# Fitting a nanobody to peptide deformylase

This site on peptide deformylase from Hyphomicrobiales mixes hydrophobic and charged side chains across strands and a neighbouring loop. A binder must cover the greasy patches while compensating any polar groups it takes out of water. All structures and binding effects here are computed, not measured.

Target sequence: MPARPLVLYPDPGLSRPADPVETFGAGLKALVEDVSDTLRAASAIGLTAPHIGVPARVVVIRMSPEERPHCYVNPMLLWTSAGTATHEEGSVSMPGMRERITRPAAVRFGYSDLDGSVHEAEADGFLAAVVQHEIDQLDGIFWIDRLSRLKRERLLKRFSKVRPSMERSFEAGGERLKTGS

Starting nanobody: QVQLQESGGGLVQPGGSLRLSCAASGFTVSSANMSWVRQAPGEGREWVSYIRSDDGSTYYADSVKGRFTIARDNVKNTLYLLMDSLKSDDTAVYYCARFESSSKKGSLLESKPVWGQGTQVTVSS

The two are predicted to dock like this:
């Protein structure tokens, strides 16, 4: 299947909380396949259904090209560590922009698989940051909302200077979206 | 062997209160991370609340925050869910669960559940 179009900042869909998945059937499997295909095409580490314009609580994460993508349906943070860590983050919905974000260093989260069976997992390191970034997106919190006011203002100024050229870039001969996590 | 048994469910009117109990055997409740999970008719399972063994920190789903309280009684070796201001959307089978670490892949630690039998909570007029 071809990759789905990405929702781009400042589209209001990025600020909308996603809806829980209630039906665990062929429709969900098709959605997860679409998110996964788009994640691969964008060379992203993580992607959500909202990133492709579907307001559902679906996350796909692939930490390296050698790993299979992992799907997390209806994920929920159960615990976050008191200790923090700082990682460079970005989003495919805001191509070319990256900034350092400080988050809890470790998390525990609950989720459902495609069959509706429930799991709990813990993550540390960069994976903990990725999980929190994607759950934020399901909650309608875009990654720059975690930046300090000063960093966010500077980042938005940089983004305003590149936005027209990126739009022209993906309109030439067909739509192309640039990638990032 | 590890066993969990829930009780205290029943029929209650909207706005009412219930206390669910989860009697544990084969381990000490205070030494484990414990969860309450619910399943409404025709739905998947949904986390309700979680308590950590190391510092006793508690977590709640947004849908129940401020209305539900998770607690432990170490003398009775029992986990509780105190439910106040019940709504029709709270109608479900409630399970207590212990999710034990089962595998680690890099930075991800997966856990397997040990479930109780569940107790039915029905909120209706």
């Amino acid at each position: 299947m071809p990759a789905r179009p990405l929702v781009l900042y400042p589209d209001p869909g990025l600020s909308r909380p996603a809806d829980p998945v209630e039906t665990f059937g062929a429709g969900l499997k098709a959605l997860v396949e679409d998110v996964s295909d788009t994640l691969r095409a964008a060379s992203a580490i993580g992607l959500t259904a909202p990133h492709i314009g579907v307001p559902a609580r679906v996350v796909v994460i692939r930490m390296s090209p050698e790993e299979r993508p992992h799907c997390y349906v209806n994920p929920m943070l159960l615990w976050t560590s008191a200790g923090t860590a700082t990682h460079e983050e970005g989003s495919v919905s805001m191509p070319g922009m990256r900034e350092r974000i400080t988050r809890p260093a470790a998390v525990r989260f609950g989720y459902s698989d495609l069959d509706g069976s429930v799991h709990e997992a813990e993550a540390d390191g960069f994976l903990a940051a990725v999980v929190q970034h994607e759950i934020d997106q399901l909650d309608g919190i875009f990654w720059i909302d975690r930046l300090s006011r000063l960093k966010r203002e500077r980042l938005l100024k940089r983004f305003s200077k590149v936005r027209p050229s990126m739009e022209r870039s993906f309109e030439a001969g067909g739509e192309r979206l640039k990638t990032g996590s | 062997q590890v066993q969990l048994q829930e009780s205290g469910g029943g029929l209650v009117q909207p706005g009412g209160s219930l206390r669910l109990s989860c009697a544990a055997s084969g381990f000490t409740v205070s030494s484990a991370n414990m969860s309450w999970v619910r399943q409404a008719p025709g739905e998947g399972r949904e986390w309700v609340s979680y308590i950590r063994s190391d510092d006793g920190s508690t977590y709640y789903a947004d849908s129940v925050k401020g209305r539900f309280t998770i607690a432990r009684d170490n003398v009775k070796n029992t986990l509780y869910l105190l439910m106040d201001s019940l709504k029709s959307d709270d109608t479900a089978v409630y399970y207590c669960a212990r999710f034990e670490s089962s595998s680690k892949k890099g930075s991800l630690l997966e856990s397997k559940p040990v479930w109780g039998q569940g107790t039915q909570v029905t909120v209706s007029s």

Numbering is sequential along each chain, without an antibody scheme. Each mutant is compared with its parent sequence, the best design so far. Substitutions are always in the binder, and the residues they contact are the target's.

## 1. Y59R and F99R

Binder Tyr59 rests on Leu78, and Phe99 covers Val118, His119 and Glu120. Would Y59R with F99R make a stronger or a weaker candidate?

Far weaker, the prediction suggests. No reliable bound arrangement emerges. Arginine may be a poor replacement for rings that cover hydrophobic side chains. The parent sequence stays.

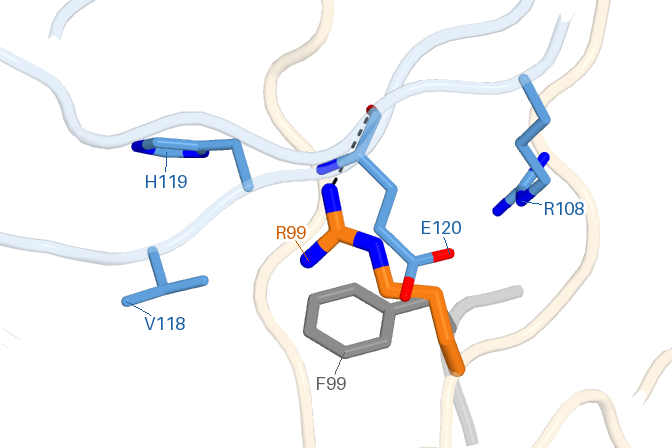
F99R beside target Arg108, Val118, His119 and Glu120, with the old side chain gray, the new one orange and target residues blue. Dashes in these pictures mark polar contacts in a single prediction; the discussion ignores those that don't recur across predictions.

## 2. R52Q and S107G

Binder Arg52, in CDR2, touches Trp79 and forms a salt bridge with Glu122. Ser107, in CDR3, hydrogen-bonds to Asp124 and touches Leu127. Is R52Q with S107G a gain or a loss for binding?

A predicted loss, so neither is kept. Gln52 retains Trp79 and hydrogen-bonds to Arg108, but Gly107 only grazes Glu122 and Leu127. Losing the Asp124 bonds may be costly, and binder Ser35 and Trp47 also release target Glu120.

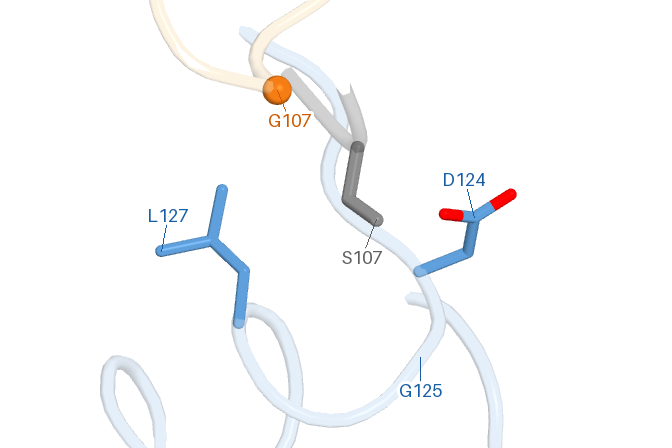
S107G beside target Asp124, Gly125 and Leu127.

## 3. R52N and L109T

Binder Arg52 meets Trp79 and Glu122, while Leu109 pairs its backbone with that of Glu122. What is the impact of R52N with L109T?

Predicted binding strength increases greatly, and this mutant becomes the parent sequence. Asn52 gives up the salt bridge, keeps Trp79, and hydrogen-bonds to Arg108 and the Leu78 backbone. Thr109 preserves the pairing, and binder Asn33 now touches Arg108. A short, neutral side chain may sit better near that target arginine, and threonine favors extended backbones, but their contributions cannot be separated.

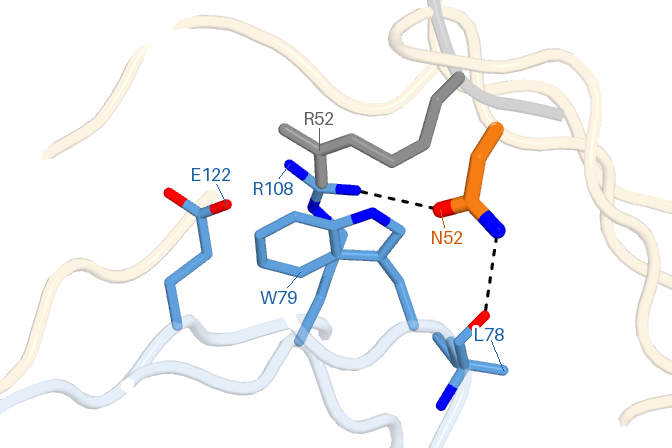
R52N beside target Leu78, Trp79, Arg108 and Glu122.

## 4. Y50Q and P113F

Binder Tyr50 lies against Leu78, Arg108 and Glu120, hydrogen-bonding to the last. Pro113 brushes Val118. Would Y50Q with P113F bind more strongly or more weakly?

Much more weakly, by prediction, and both are dropped. The complex is too uncertain to read. Glutamine may miss the ring's packing, or removing proline may loosen CDR3.

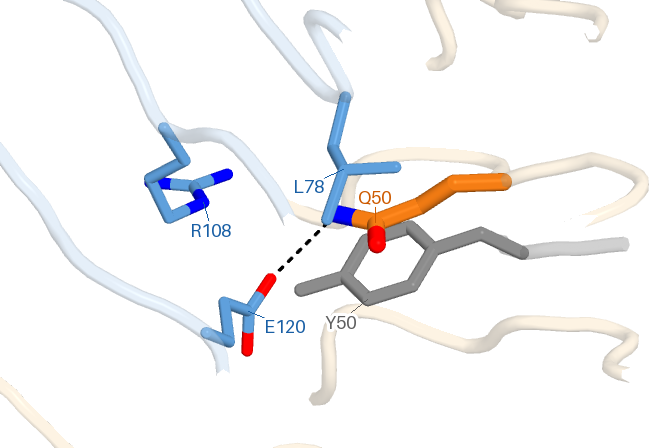
Y50Q beside target Leu78, Arg108 and Glu120.

## 5. Y50R and L108D

Binder Tyr50 touches Leu78, Arg108 and Glu120, while Leu108 nestles against Phe109 and Leu127. Is Y50R with L108D a gain or a loss?

A large computed loss, leaving the parent sequence unchanged. The binder has no dependable placement. Plausibly, arginine repels target Arg108, and aspartate is ill suited to the hydrophobic patch.

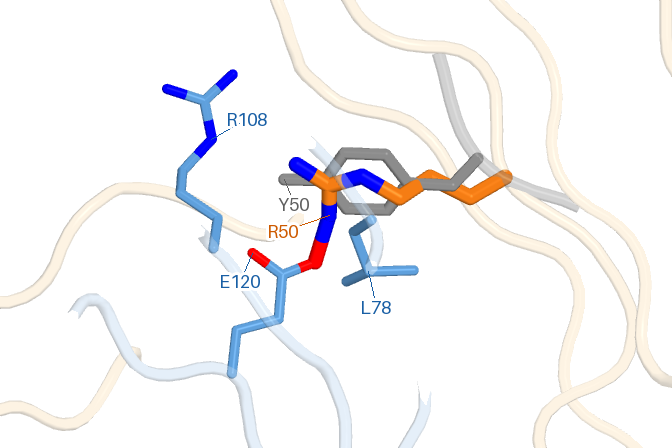
Y50R beside target Leu78, Arg108 and Glu120.

## 6. D54V and S111H

Binder Asp54 forms a salt bridge with Arg108. Ser111, in CDR3, touches and hydrogen-bonds to Glu120, partly through backbone pairing. How does D54V with S111H affect binding?

Modelled binding strength increases, and both substitutions enter the parent sequence. Val54 makes no lasting contact. His111 keeps the backbone pairing, hydrogen-bonds to Arg108, and spreads over Arg108, Glu120, Ala121 and Glu122. Binder Lys104 gains a salt bridge with Asp124. The polar ring's broader coverage probably helps, though neither substitution is tested alone.

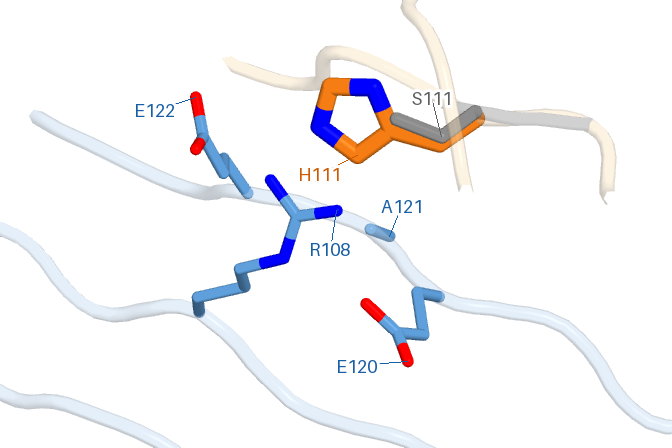
S111H beside target Arg108, Glu120, Ala121 and Glu122.

## 7. S35M and S107N

Binder Ser35, in CDR1, hydrogen-bonds to Glu120, and Ser107 holds both the backbone and side chain of Asp124. Would S35M with S107N make a stronger or a weaker candidate?

Far weaker, as modelled, so neither stays. Met35 loses its bond and merely skims Met76, Leu78 and Val118. Asn107 keeps most contacts but lacks serine's side-chain bond to the Asp124 backbone. New hydrogen bonds elsewhere apparently cannot compensate.

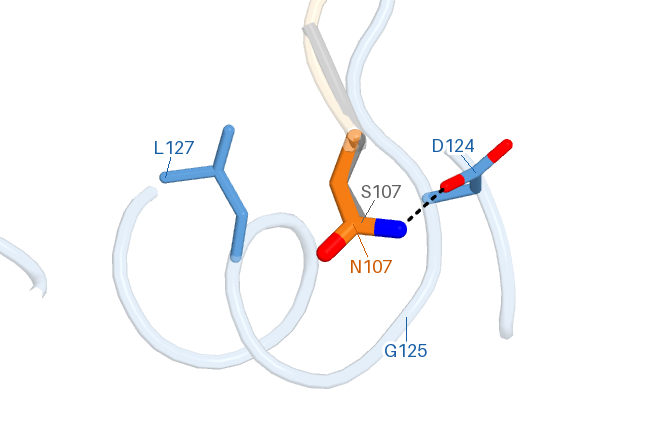
S107N beside target Asp124, Gly125 and Leu127.

## 8. S107G and T109R

Binder Ser107 engages Asp124 and Leu127, and Thr109 pairs with the Glu122 backbone. Would you call S107G with T109R a gain or a loss?

A large predicted loss, and the parent sequence stands. Both positions keep their backbone pairing, but Gly107 lacks serine's other bonds and packing. The missing hydroxyl is a likely cause, although Arg109 may contribute.

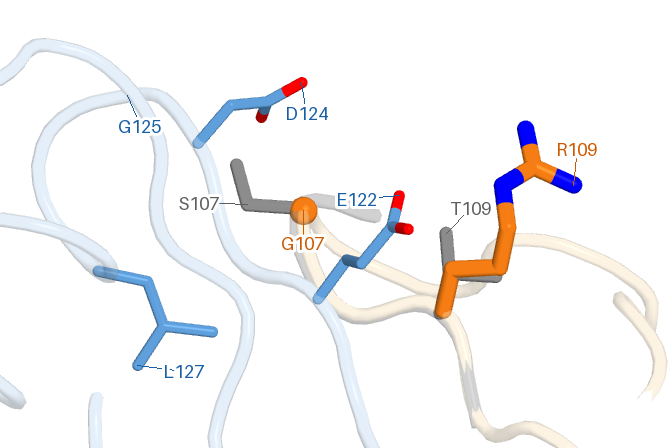
S107G and T109R beside target Glu122, Asp124, Gly125 and Leu127.

## 9. K105R and H111N

Binder Lys105 has no regular partner, whereas His111 spans Arg108 and Glu120 through Glu122. What does K105R with H111N do to binding?

Expected binding strength decreases, and neither is retained. Arg105 just reaches His70. Asn111 holds Glu120 and hydrogen-bonds to Glu122 but leaves Arg108 and Ala121. Binder Lys104 and Ser107 also lose bonds to Asp124, suggesting that histidine helps seat the loop.

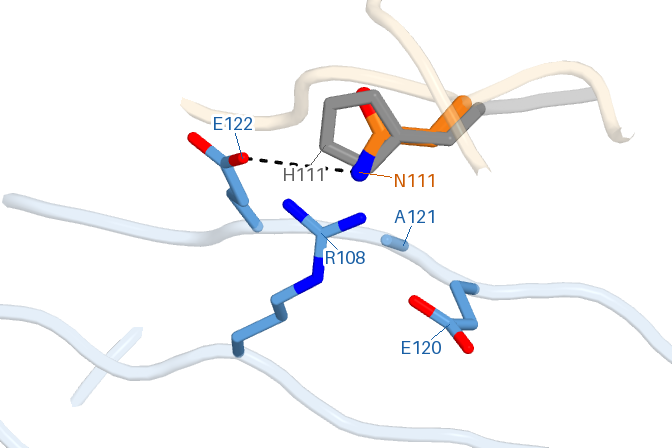
H111N beside target Arg108, Glu120, Ala121 and Glu122.

## 10. K105P and H111N

Binder Lys105 is again largely free, and His111 covers Arg108 and the Glu120 strand. Would K105P with H111N bind more strongly or more weakly?

Far more weakly, the computation suggests, so both are discarded. Pro105 finds no stable partner, and Asn111 bonds only to the Glu120 backbone. Target Asp124 loses its salt bridge with binder Lys104 and its backbone bonds to Ser107. Proline may distort the loop, compounding the loss of histidine.

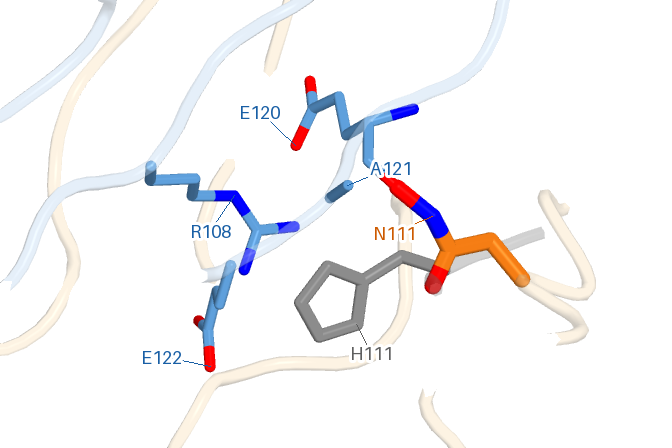
H111N with target Arg108, Glu120, Ala121 and Glu122.

## 11. Y50M and Y59I

In CDR2, Tyr50 leans on Leu78 and Arg108, and Tyr59 on Met76 and Leu78. Is Y50M with Y59I a gain or a loss?

A modelled loss, so the parent sequence remains. Ile59 keeps its partners, but Met50 touches only Leu78. Binder Trp47 also loses Gly110, Tyr111 and His119. Aliphatic side chains seem to replace the aromatic packing only in part.

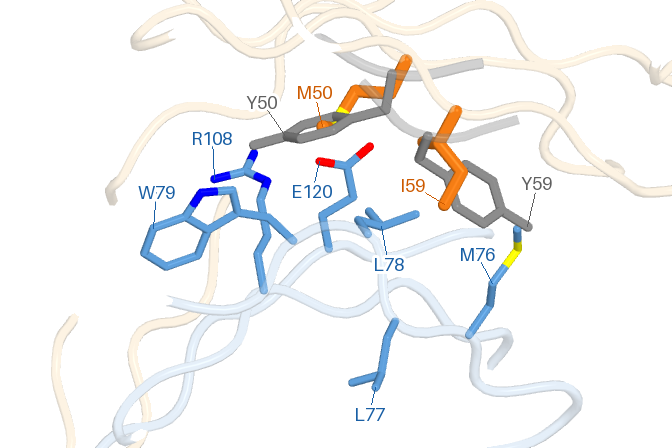
Y59I and Y50M beside target Met76, Leu77, Leu78, Trp79, Arg108 and Glu120.

## 12. N52L and Y59F

Binder Asn52 touches Trp79, and Tyr59 covers Met76 and Leu78. What is the impact of N52L with Y59F?

Predicted binding strength decreases sharply, and neither is kept. With no trustworthy complex, contacts cannot explain why. Both substitutions remove polar groups, so hydrophobicity alone may not satisfy this patch.

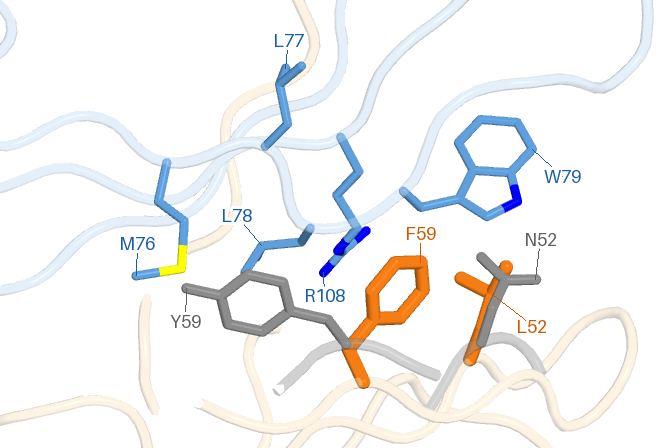
Y59F and N52L beside target Met76, Leu77, Leu78, Trp79 and Arg108.

## 13. S35Y and S107R

Binder Ser35 and Ser107 hydrogen-bond to Glu120 and Asp124, respectively. Would S35Y with S107R make a stronger or a weaker candidate?

Far weaker, by prediction, and the parent sequence holds. No convincing binding mode appears. Both new side chains can bond to carboxylates, but they may be too bulky for these spaces.

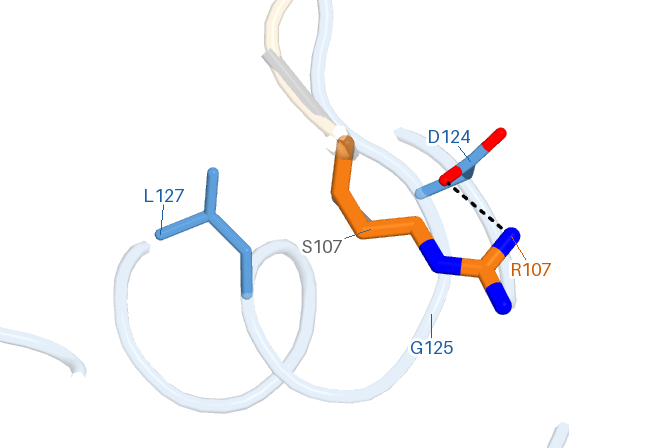
S107R beside target Asp124, Gly125 and Leu127.

## 14. D55E and F99M

Binder Asp55 hydrogen-bonds to Trp79. Phe99 covers Val118 through Glu120, and its backbone bonds to Arg108. Is D55E with F99M a gain or a loss?

A large computed loss, so both are set aside. The binder's position is uncertain. Glutamate may overreach the tryptophan, and flexible methionine may not reproduce a flat ring's fit.

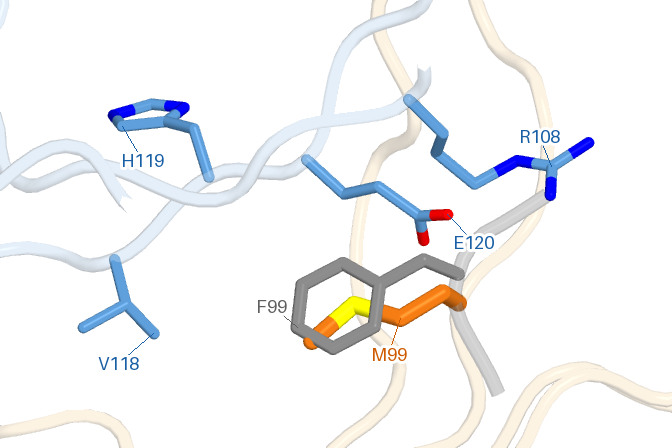
F99M beside target Arg108, Val118, His119 and Glu120.

## 15. S57K and H111N

Binder Ser57 grazes Trp79, while His111 lies across Arg108 and the Glu120 strand. How does S57K with H111N affect binding?

Modelled binding strength falls steeply, and the parent sequence stays. Lys57 only brushes Thr80. Asn111 bonds to Glu120 and Glu122 but misses Arg108 and Ala121, while binder Ser35 loses its bond and Trp47 some packing. Removing histidine probably hurts, and the added positive charge may too.

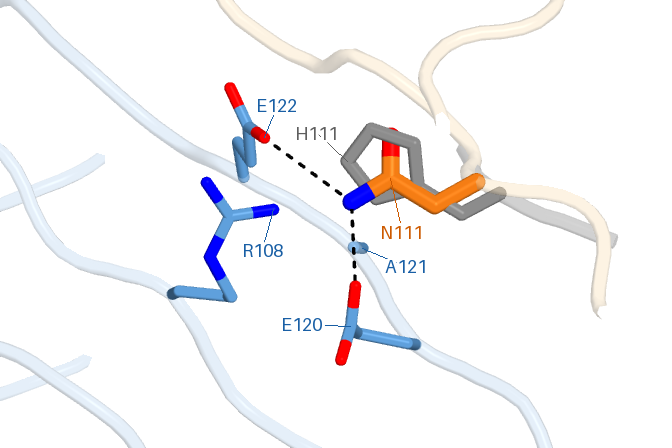
H111N near target Arg108, Glu120, Ala121 and Glu122.

## 16. S107P and H111N

Binder Ser107 grips Asp124, and His111 contacts Arg108 and Glu120 through Glu122. Would S107P with H111N bind more strongly or more weakly?

Much more weakly, as predicted, and neither is adopted. Pro107 scarcely reaches Leu127, and Asn111 retains only its backbone pairing with Glu120. Proline has neither a hydroxyl nor a backbone NH, which likely explains the loss of the Asp124 bonds.

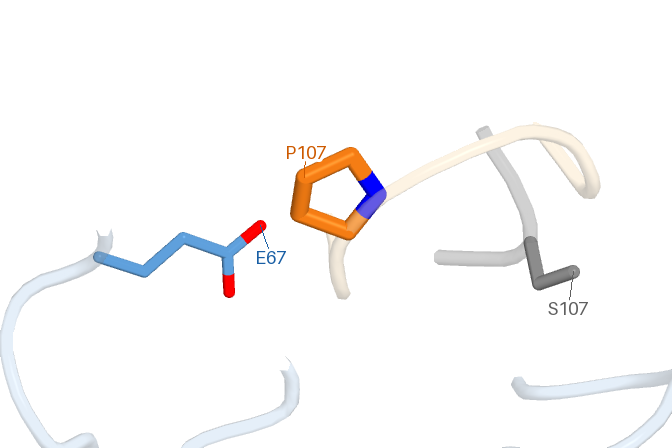
S107P with target Glu67, the old binder superimposed on the new pose.

## What this target wants

The best design carries R52N, D54V, L109T and S111H, from mutants 3 and 6. It is predicted to bind far better than the start, with a confidently modelled interface.

Final sequence: QVQLQESGGGLVQPGGSLRLSCAASGFTVSSANMSWVRQAPGEGREWVSYINSVDGSTYYADSVKGRFTIARDNVKNTLYLLMDSLKSDDTAVYYCARFESSSKKGSLTEHKPVWGQGTQVTVSS

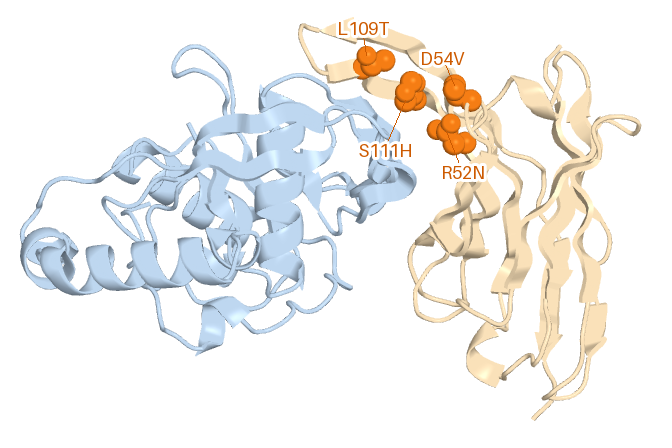
The whole final complex, with the target pale blue, the binder pale orange and side chains that differ from the start as orange spheres.

The predictions favor a CDR3 whose backbone at Ser107, Thr109 and His111 pairs with target Asp124, Glu122 and Glu120. Along it, they prefer a small hydroxyl at 107, a hydrophobic side chain at 108 facing target Phe109 and Leu127, and a polar ring at 111 reaching target Arg108.

They also favor aromatic binder residues at 50, 59 and 99 over target Met76, Leu78 and Val118, alongside framework Trp47, which packs broadly but is never varied. Small polar side chains appear to suit binder positions 35 and 52, facing target Glu120 and Trp79.

The predictions disfavor charges in place of hydrophobic contacts, bulk at binder 35 or 107, glycine or proline at 107, and asparagine at 111. A salt bridge need not be preserved, since both improved mutants give one up. Because every mutant pairs two substitutions, each single-position preference remains an inference.